# A minibinder against a PemK family transcriptional regulator from Bacillales

Target sequence: MNRYQEYIRQCRANASHGEFFFAKFILPNGVPTERPVFVISDDNDKNDVVICVCTKHPPRDDSEFDYAINIRRKEGSLRTNKIYTVEREQLLNPIRYTIDPDDYTEIINKIKNAIRV

Starting design, 70 residues: MDEEDIKELLKDLRKRLINQYDWYDGKGISKEQIDKRLKKIYDYLEKKAGDLDFADVVELVDDFMMEFWE

Predicted starting complex, target first:
């Protein structure tokens, strides 16, 4: 394991609320994909982490849950109703990005609303 | 980072980008464009090998991967 891979291993193990990562998923058809994700759980579970998925597409016109984001000058959206528990090993590299506090507040409110009736 | 570490890193980045390219059925960036940009990064890192610290490499990887987010 080289120095960069060890760095990534430590980042995965310590991933916690408010951080962004690229993460890998296996689609139902077996195709691997990678997308930015927003970590919403704390670091108190050694194996799993809860995340919201980002997409390159702008917010859908009628969606209550899509939120426009600009991560390191790349426009897209965070889909606050796409909430998953994933293994920490599915996290890849961290994305060094500090979300604006107003955006953070709106995103958290949308996540809370996504899990309410 | 030494030259062998840099070569391993670039191989891993190439695999990640090619997987995304195959997933998009070639509608995104081409393999030729991926290899062209990886060569620029390799030449830069080789030229700066004694001057780049680990944090510089991490920053460069972050910027590179975000450029290809699709």
């Amino acid at each position: 394991m080289n120095r960069y891979q060890e760095y990534i291993r430590q980042c995965r193990a310590n991933a916690s609320h408010g951080e962004f990562f690229f993460a890998k998923f296996i689609l139902p058809n077996g195709v691997p994909t990678e997308r930015p994700v927003f970590v919403i759980s704390d670091d108190n579970d050694k194996n799993d982490v809860v995340i919201c998925v980002c997409t390159k597409h702008p917010p859908r016109d009628d969606s209550e849950f899509d939120y426009a984001i600009n991560i390191r000058r790349k426009e897209g959206s965070l889909r606050t109703n796409k909430i998953y528990t994933v293994e920490r090993e599915q996290l890849l590299n961290p994305i060094r990005y500090t979300i604006d506090p107003d955006d953070y507040t709106e995103i958290i409110n949308k996540i809370k609303n996504a899990i309410r009736v | 980072m030494d030259e062998e570490d840099i070569k391993e890193l670039l191989k891993d980045l190439r695999k990640r980008l090619i997987n995304q390219y195959d997933w998009y059925d070639g509608k995104g960036i081409s393999k030729e464009q991926i290899d062209k940009r990886l060569k620029k990064i390799y030449d830069y890192l080789e030229k700066k090998a004694g001057d780049l610290d680990f944090a510089d490499v991490v920053e460069l990887v972050d910027d590179f991967m975000m450029e290809f987010w699709e």

The site on the target comprised an N-terminal helix bearing Y4 and Y7, strands bearing F22, E34 and P36, and loops bearing R72 and L92 to R96. The binder faced it mainly with helices 1 and 3 and its C-terminal loop. All structures and binding effects described here were computed, and none was measured.

Each candidate was built from, and compared with, the best design so far. Substitutions always refer to the binder.

## The contact faces of helices 1 and 3

The first candidate, D12P, replaced a helix 1 aspartate that hydrogen-bonded to target Q5. Predicted affinity fell, and the binder could not be placed reliably. Proline lacks a backbone amide hydrogen and probably disturbed the helix.

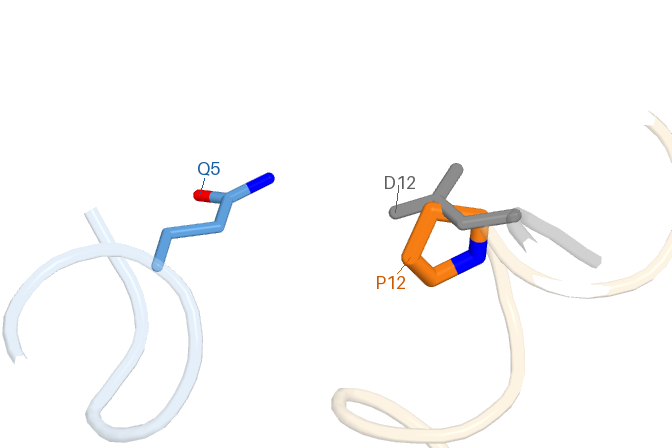
D12P beside target Q5, with the old side chain gray, the new one orange and target residues blue. The close-ups each come from a single predicted structure, whose polar contacts are dashed; only those that persist from model to model count as bonds in the text.

M66A shortened a helix 3 methionine that lay against target F22, I71, R72, K74 and I95. Predicted binding was reduced, with no dependable docking arrangement. Alanine was presumably too small to fill this largely nonpolar hollow.

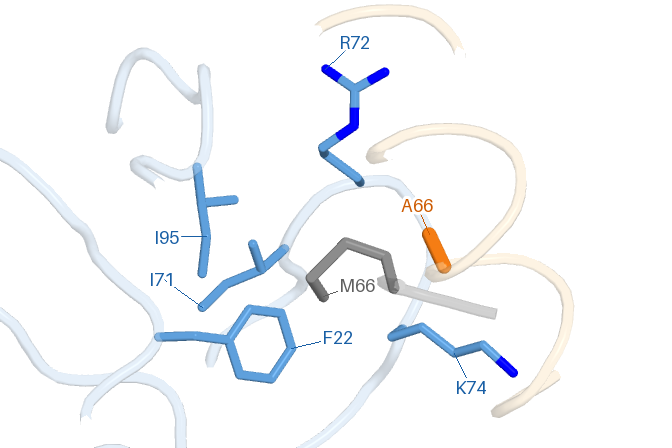
M66A, laid onto the earlier design's pose, with target F22, I71, R72, K74 and I95.

In helix 1, R16 formed a salt bridge with target E34, touched L92 and hydrogen-bonded to N93. The R16N candidate came out behind in the prediction, and its position on the target was uncertain. Asparagine likely lacked the reach and charge to serve these partners.

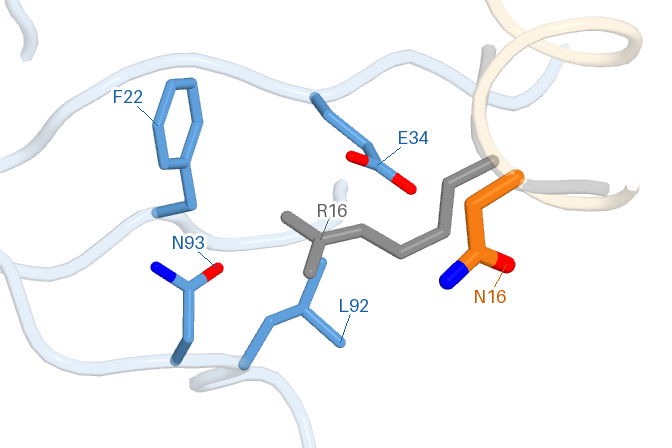
R16N, laid onto the earlier design's pose, with target F22, E34, L92 and N93.

D5N, L9Q, V61N and D62A were introduced together. D5 had touched target N2, L9 and V61 had rested against target Y4, and D62 had paired with target R96. The predicted effect was negative, and no trustworthy complex emerged. Polar groups beside the tyrosine or the missing salt bridge could have been responsible, but the causes were not separable.

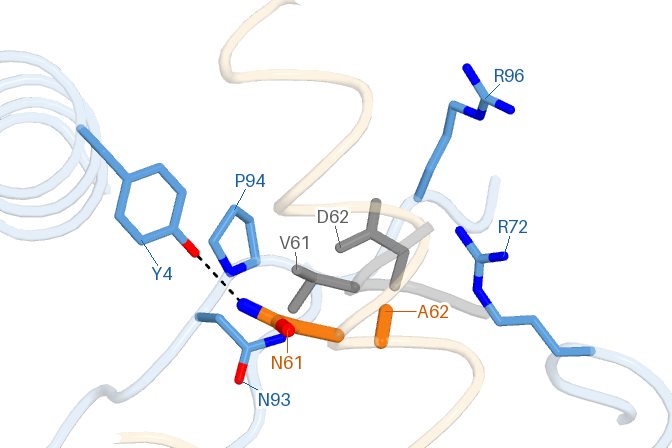
D62A and V61N with target Y4, R72, N93, P94 and R96.

L9W enlarged the helix 1 leucine beside target Y4. Predicted binding was essentially unchanged. Tryptophan kept that contact, while binder E8 lost its hydrogen bond to target N2 and binder M66 lost touch with target R72 and I95. The extra bulk apparently offered no net benefit, and the starting design was retained.

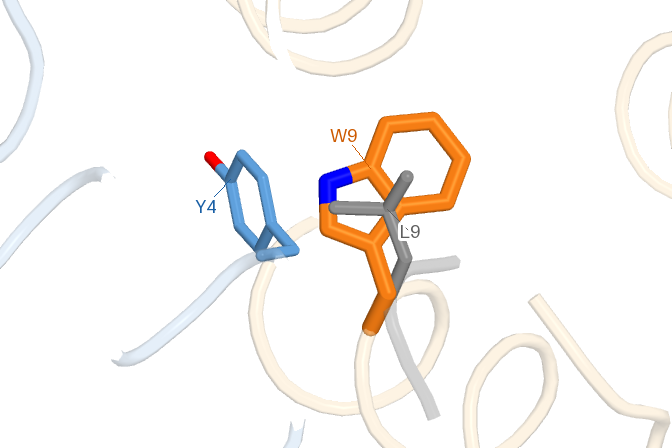
L9W beside target Y4.

## Helix 3 and the target loop from N93 to R96

V58N put an amide in place of a valine that contacted target Y4 and Y7. Predicted affinity rose, making this the best design so far. Asparagine stayed against target Y4, touched P94, and hydrogen-bonded to Y4, N93 and the P94 backbone. It probably satisfied polar groups that valine could not, outweighing a lost hydrogen bond between binder D12 and target Q5.

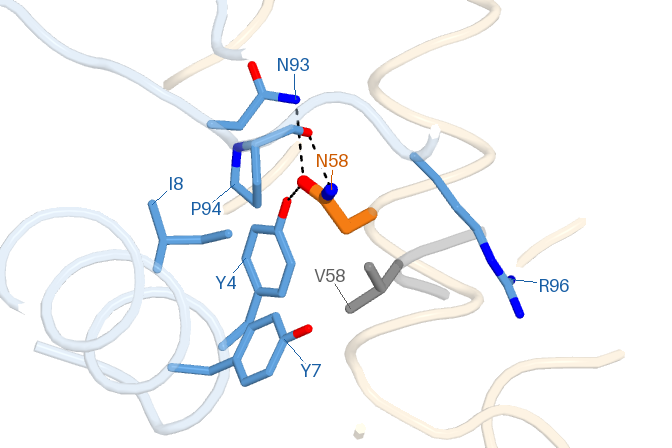
V58N with target Y4, Y7, I8, N93, P94 and R96.

One turn along, D62 now touched target I95 and hydrogen-bonded to N93 and the R96 backbone. With D62S, predicted binding was improved, and the substitution was carried forward. Serine kept the bond to target N93, added one to the P94 backbone and contacted R72. A small neutral hydroxyl may have suited this enclosed spot better than a carboxylate, which is costly to remove from water.

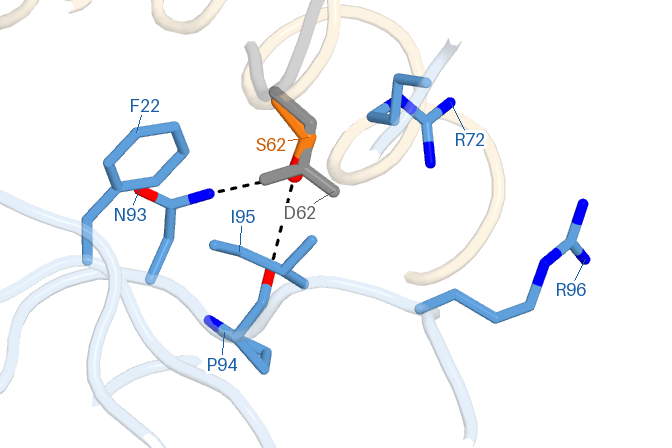
D62S with target F22, R72, N93, P94, I95 and R96.

## The helix 1 face and the target's arginines

The next candidate combined E8D, L9M, D12H and R16S in helix 1. E8 and D12 had only grazed target N2 and Q5, L9 had met target Y4, and R16 had engaged target E34, L92 and N93. Predicted affinity fell sharply. D8 hydrogen-bonded to target N2, M9 kept the Y4 contact and H12 hardly reached Q5, while S16 retained only a faint contact with E34. Losing the arginine was a plausible cause, in line with R16N, although it was not isolated here.

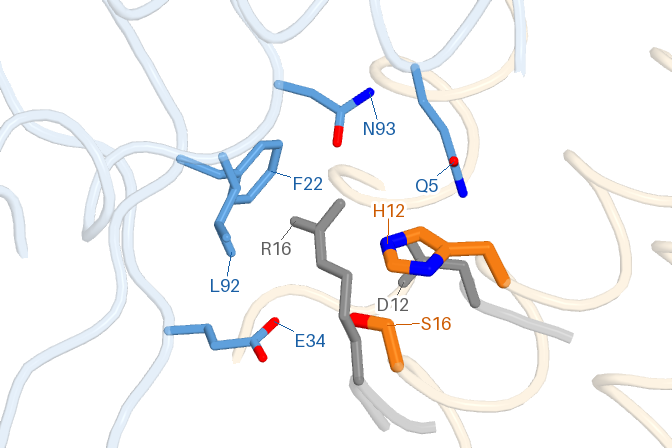
R16S and D12H with target Q5, F22, E34, L92 and N93.

E59D shortened a helix 3 glutamate that formed salt bridges with target R72 and R96. It came out ahead in the prediction and was adopted. Aspartate preserved both bridges and lay against both arginines, and binder D56 gained a bridge to target R96. The shorter side chain may have held its charge more snugly in this basic patch.

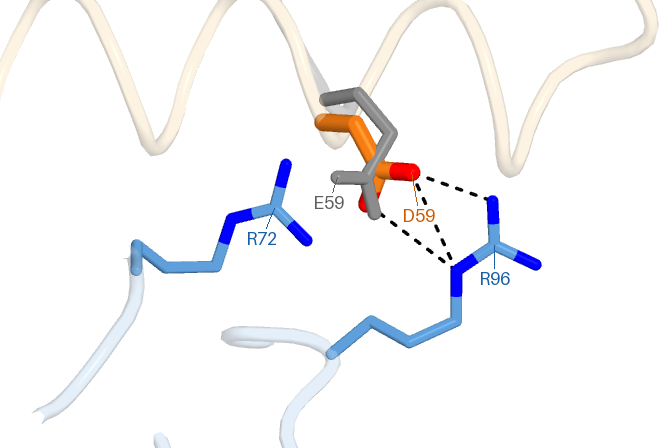
D59 replacing glutamate (E59D), with target R72 and R96.

## The two ends of the binder

D5E lengthened the helix 1 residue touching target N2, and the accompanying W69V shrank a C-terminal loop residue lying against target P36, C54, T55 and K56. The predicted effect was positive, and both were kept. E5 reached target R3, forming a salt bridge and a hydrogen bond to its backbone. V69 contacted target F22 and P36, and the backbone of binder E70 hydrogen-bonded to target T55 and K56. The smaller residue may have let the tail settle closer, but neither substitution could be credited alone.

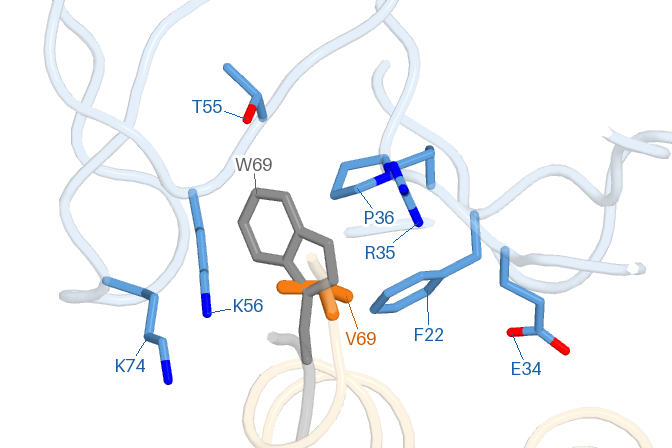
W69V with target F22, E34, R35, P36, T55, K56 and K74.

## The central polar contacts and their surroundings

Another candidate carried E8D, R16W, D59R and S62Q. E8 had hydrogen-bonded to target N2, R16 had engaged target E34, L92 and N93, D59 had bridged target R72 and R96, and S62 had bonded to target N93 and P94. Predicted binding was greatly reduced, and the binder shifted on the target. W16 touched only target N93, R59 only R96, and Q62 kept just the P94 backbone bond, while D8 made little contact. Removing salt bridges on both helices and placing a positive charge beside arginines probably contributed.

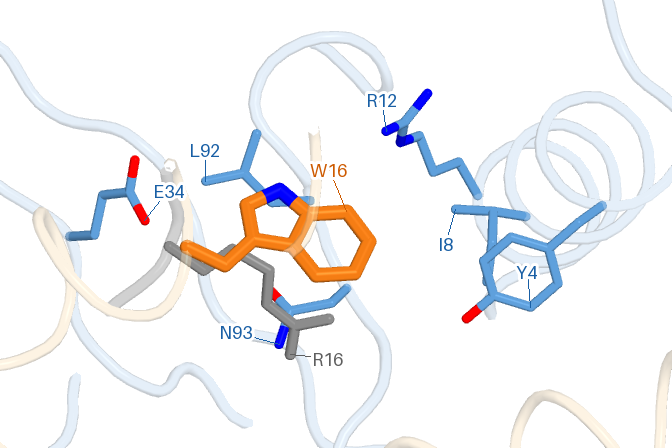
R16W, with the old binder laid onto the new pose, near target Y4, I8, R12, E34, L92 and N93.

R16Y was paired with F54L, changing the partner of target E34 and a helix 3 ring that rested against target R3, Y4 and Y7. This candidate came out far behind in the prediction. Y16 contacted target Y4 and I8 and hydrogen-bonded to N93, but made no bridge to E34. L54 lost target Y4, and binder E5 lost contacts with target N2 and R3. The new interactions seemingly could not replace the old, though either substitution might have been responsible.

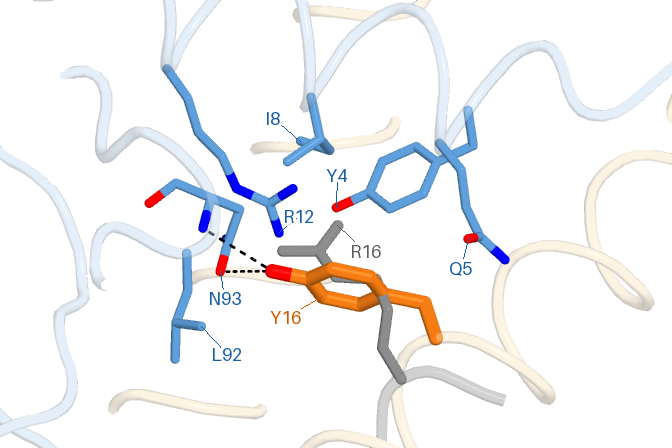
R16Y, with the old binder laid onto the new pose, near target Y4, Q5, I8, R12, L92 and N93.

Y21A removed a helix 1 ring that had no consistent contact with the target. Predicted affinity stayed about level, and the substitution was not kept. Alanine made no steady contact either, as expected for a position outside the interface.

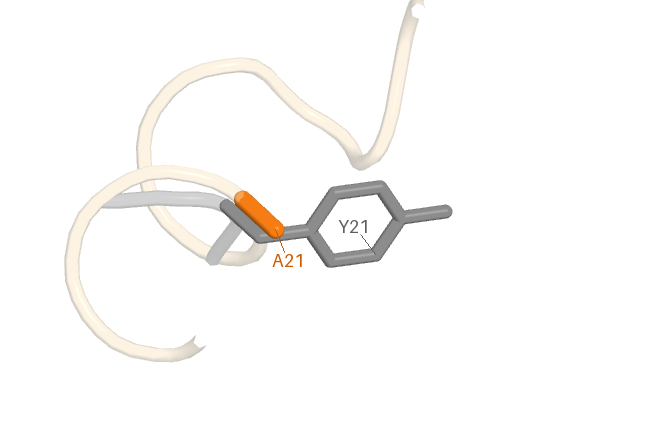
Y21A, with no target residue near enough to be drawn.

E5S and Q20E altered opposite ends of helix 1, where E5 engaged target N2 and R3, and Q20 touched target T33 and hydrogen-bonded to the E34 backbone. Predicted binding was little changed, so neither was adopted. S5 retained only target N2, and E20 merely brushed target P32 to E34. The lost interactions, including the R3 salt bridge, may have been too exposed to water to matter much.

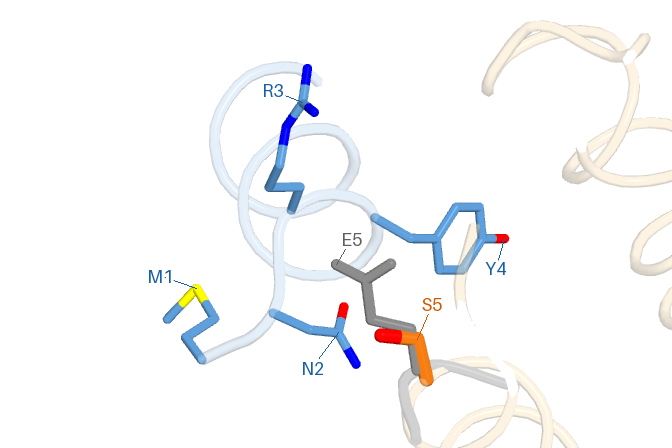
E5S with target M1, N2, R3 and Y4.

## The edges of the site and the hollow beside target F22

E8D, A55G, D56E and M66L were tested together. E8 had hydrogen-bonded to target N2, A55 had skimmed target Y7 and R96, D56 had bridged target R96, and M66 had lain against target F22, P36, I71 and K74. The predicted effect was neutral, and the best design so far stood. D8 kept its bond, G55 remained marginal and E56 lost the bridge. L66 contacted target F22, R72 and K74, suggesting that leucine could fill the hollow where alanine could not.

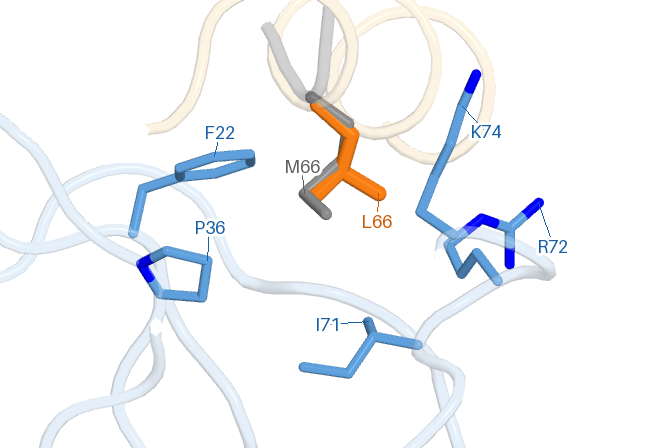
M66L with target F22, P36, I71, R72 and K74.

R16E reversed the charge of the residue that engaged target E34, L92 and N93. Predicted affinity fell steeply. Glutamate found a salt bridge with target K24 but sat close to the like-charged E34. That repulsion, together with the loss of the arginine's interactions, probably outweighed the new pairing.

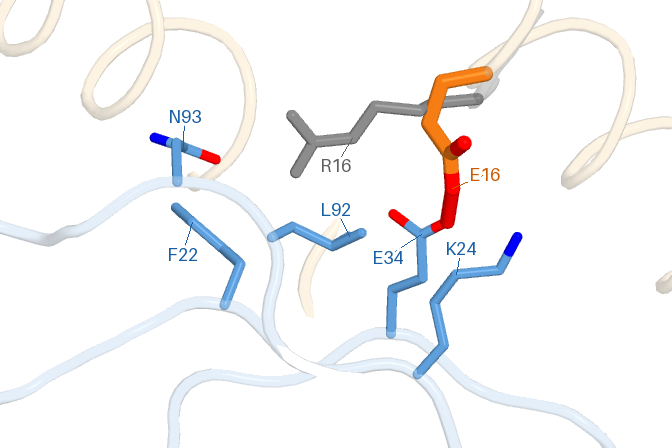
R16E with target F22, K24, E34, L92 and N93.

A55G and M66L reappeared alongside G50D and E70P. A55 and M66 had the contacts just described, and G50 in helix 2 had no steady partner. E70, at the C-terminus, had formed backbone hydrogen bonds with target T55 and K56 and a salt bridge with K56. Predicted binding was improved, and all four were carried forward.

D50 stayed clear of the target, the G55 backbone hydrogen-bonded to target R96, and L66 contacted target F22, I71, R72 and K74. P70 gave up the salt bridge but kept the backbone bonds and touched target R35. Proline may have stiffened the tail in a useful shape, although no candidate tested it alone.

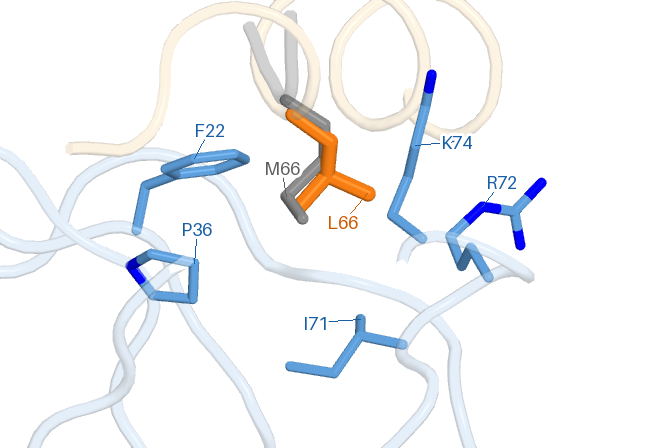
M66L among target F22, P36, I71, R72 and K74.

## Helix 1 and the target strand around E34

R16I put a branched hydrocarbon in place of the arginine contacting target E34, L92 and N93. The predicted effect was strongly negative. Isoleucine made no lasting contact, and binder W23 lost touch with target E34. A short nonpolar side chain apparently could neither span the gap nor satisfy the polar partners.

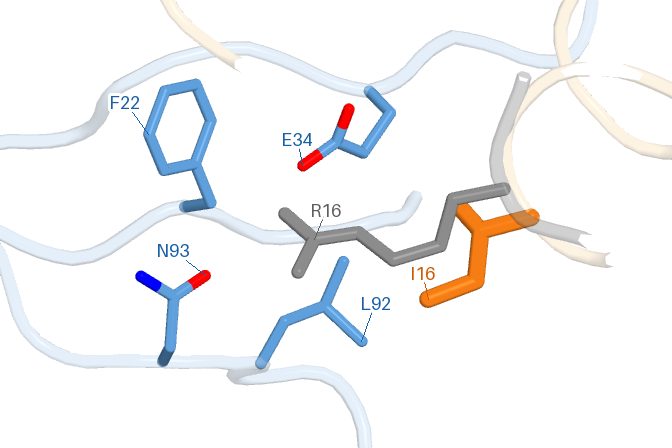
R16I with target F22, E34, L92 and N93.

W23N replaced a helix 1 tryptophan lying along target P32, T33 and E34. Predicted binding was about the same, and tryptophan was retained. Asparagine touched target P32 and hydrogen-bonded to its backbone, while binder Q20 regained a bond to the target E34 backbone. These polar interactions may have offset the lost ring.

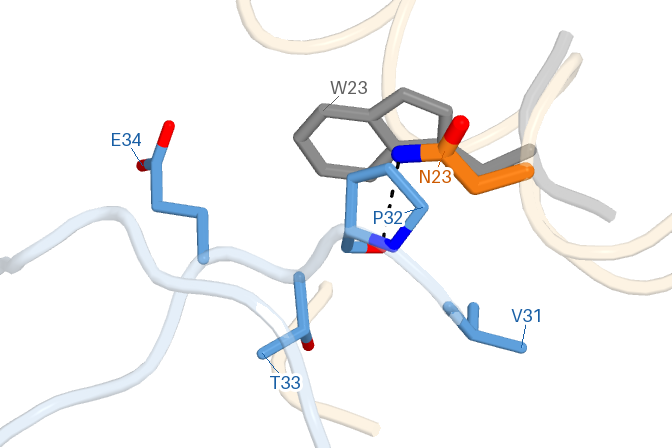
W23N with target V31, P32, T33 and E34.

## The complete interface

The best design overall carried D5E, G50D, A55G, V58N, E59D, D62S, M66L, W69V and E70P. It came out far ahead of the starting design in the prediction, with a confidently modelled interface.

Final sequence: MDEEEIKELLKDLRKRLINQYDWYDGKGISKEQIDKRLKKIYDYLEKKADDLDFGDVNDLVSDFMLEFVP

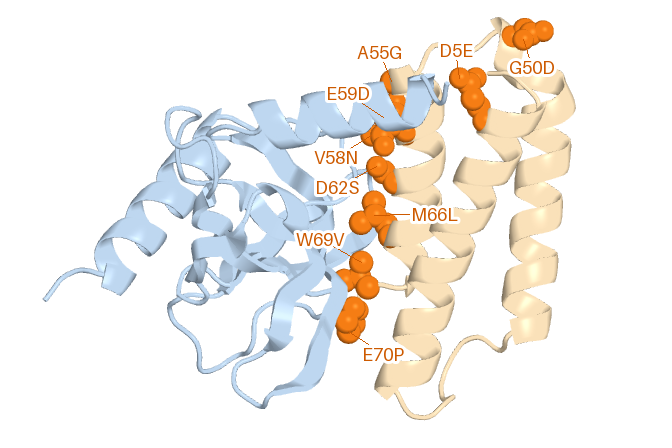
The final complex, with the target pale blue, the binder pale orange and side chains that differ from the start as orange spheres.

The predictions favored arginine at binder position 16, reaching target E34, L92 and N93. Every candidate that replaced it fell behind, including those with asparagine, glutamate or isoleucine as the only change. On helix 3, they favored asparagine at 58 and serine at 62 to hydrogen-bond with target N93 and P94, and aspartate at 59 against target R72 and R96, supported by binder D56 and D63.

Nonpolar contacts flanked this polar center in the favored model. Binder L9, F54 and V57 covered target Y4, and methionine or leucine at 66 filled the hollow beside target F22. A compact V69 and P70 tail made backbone bonds to target T55 and K56, though its contribution was never isolated. Binder positions 5, 20, 21 and 23 appeared more tolerant.

The predictions argued against losing the long positive side chain at 16, shrinking 66 to alanine and placing proline within helix 1. Less directly, they also disfavored a positive charge facing the target's arginines.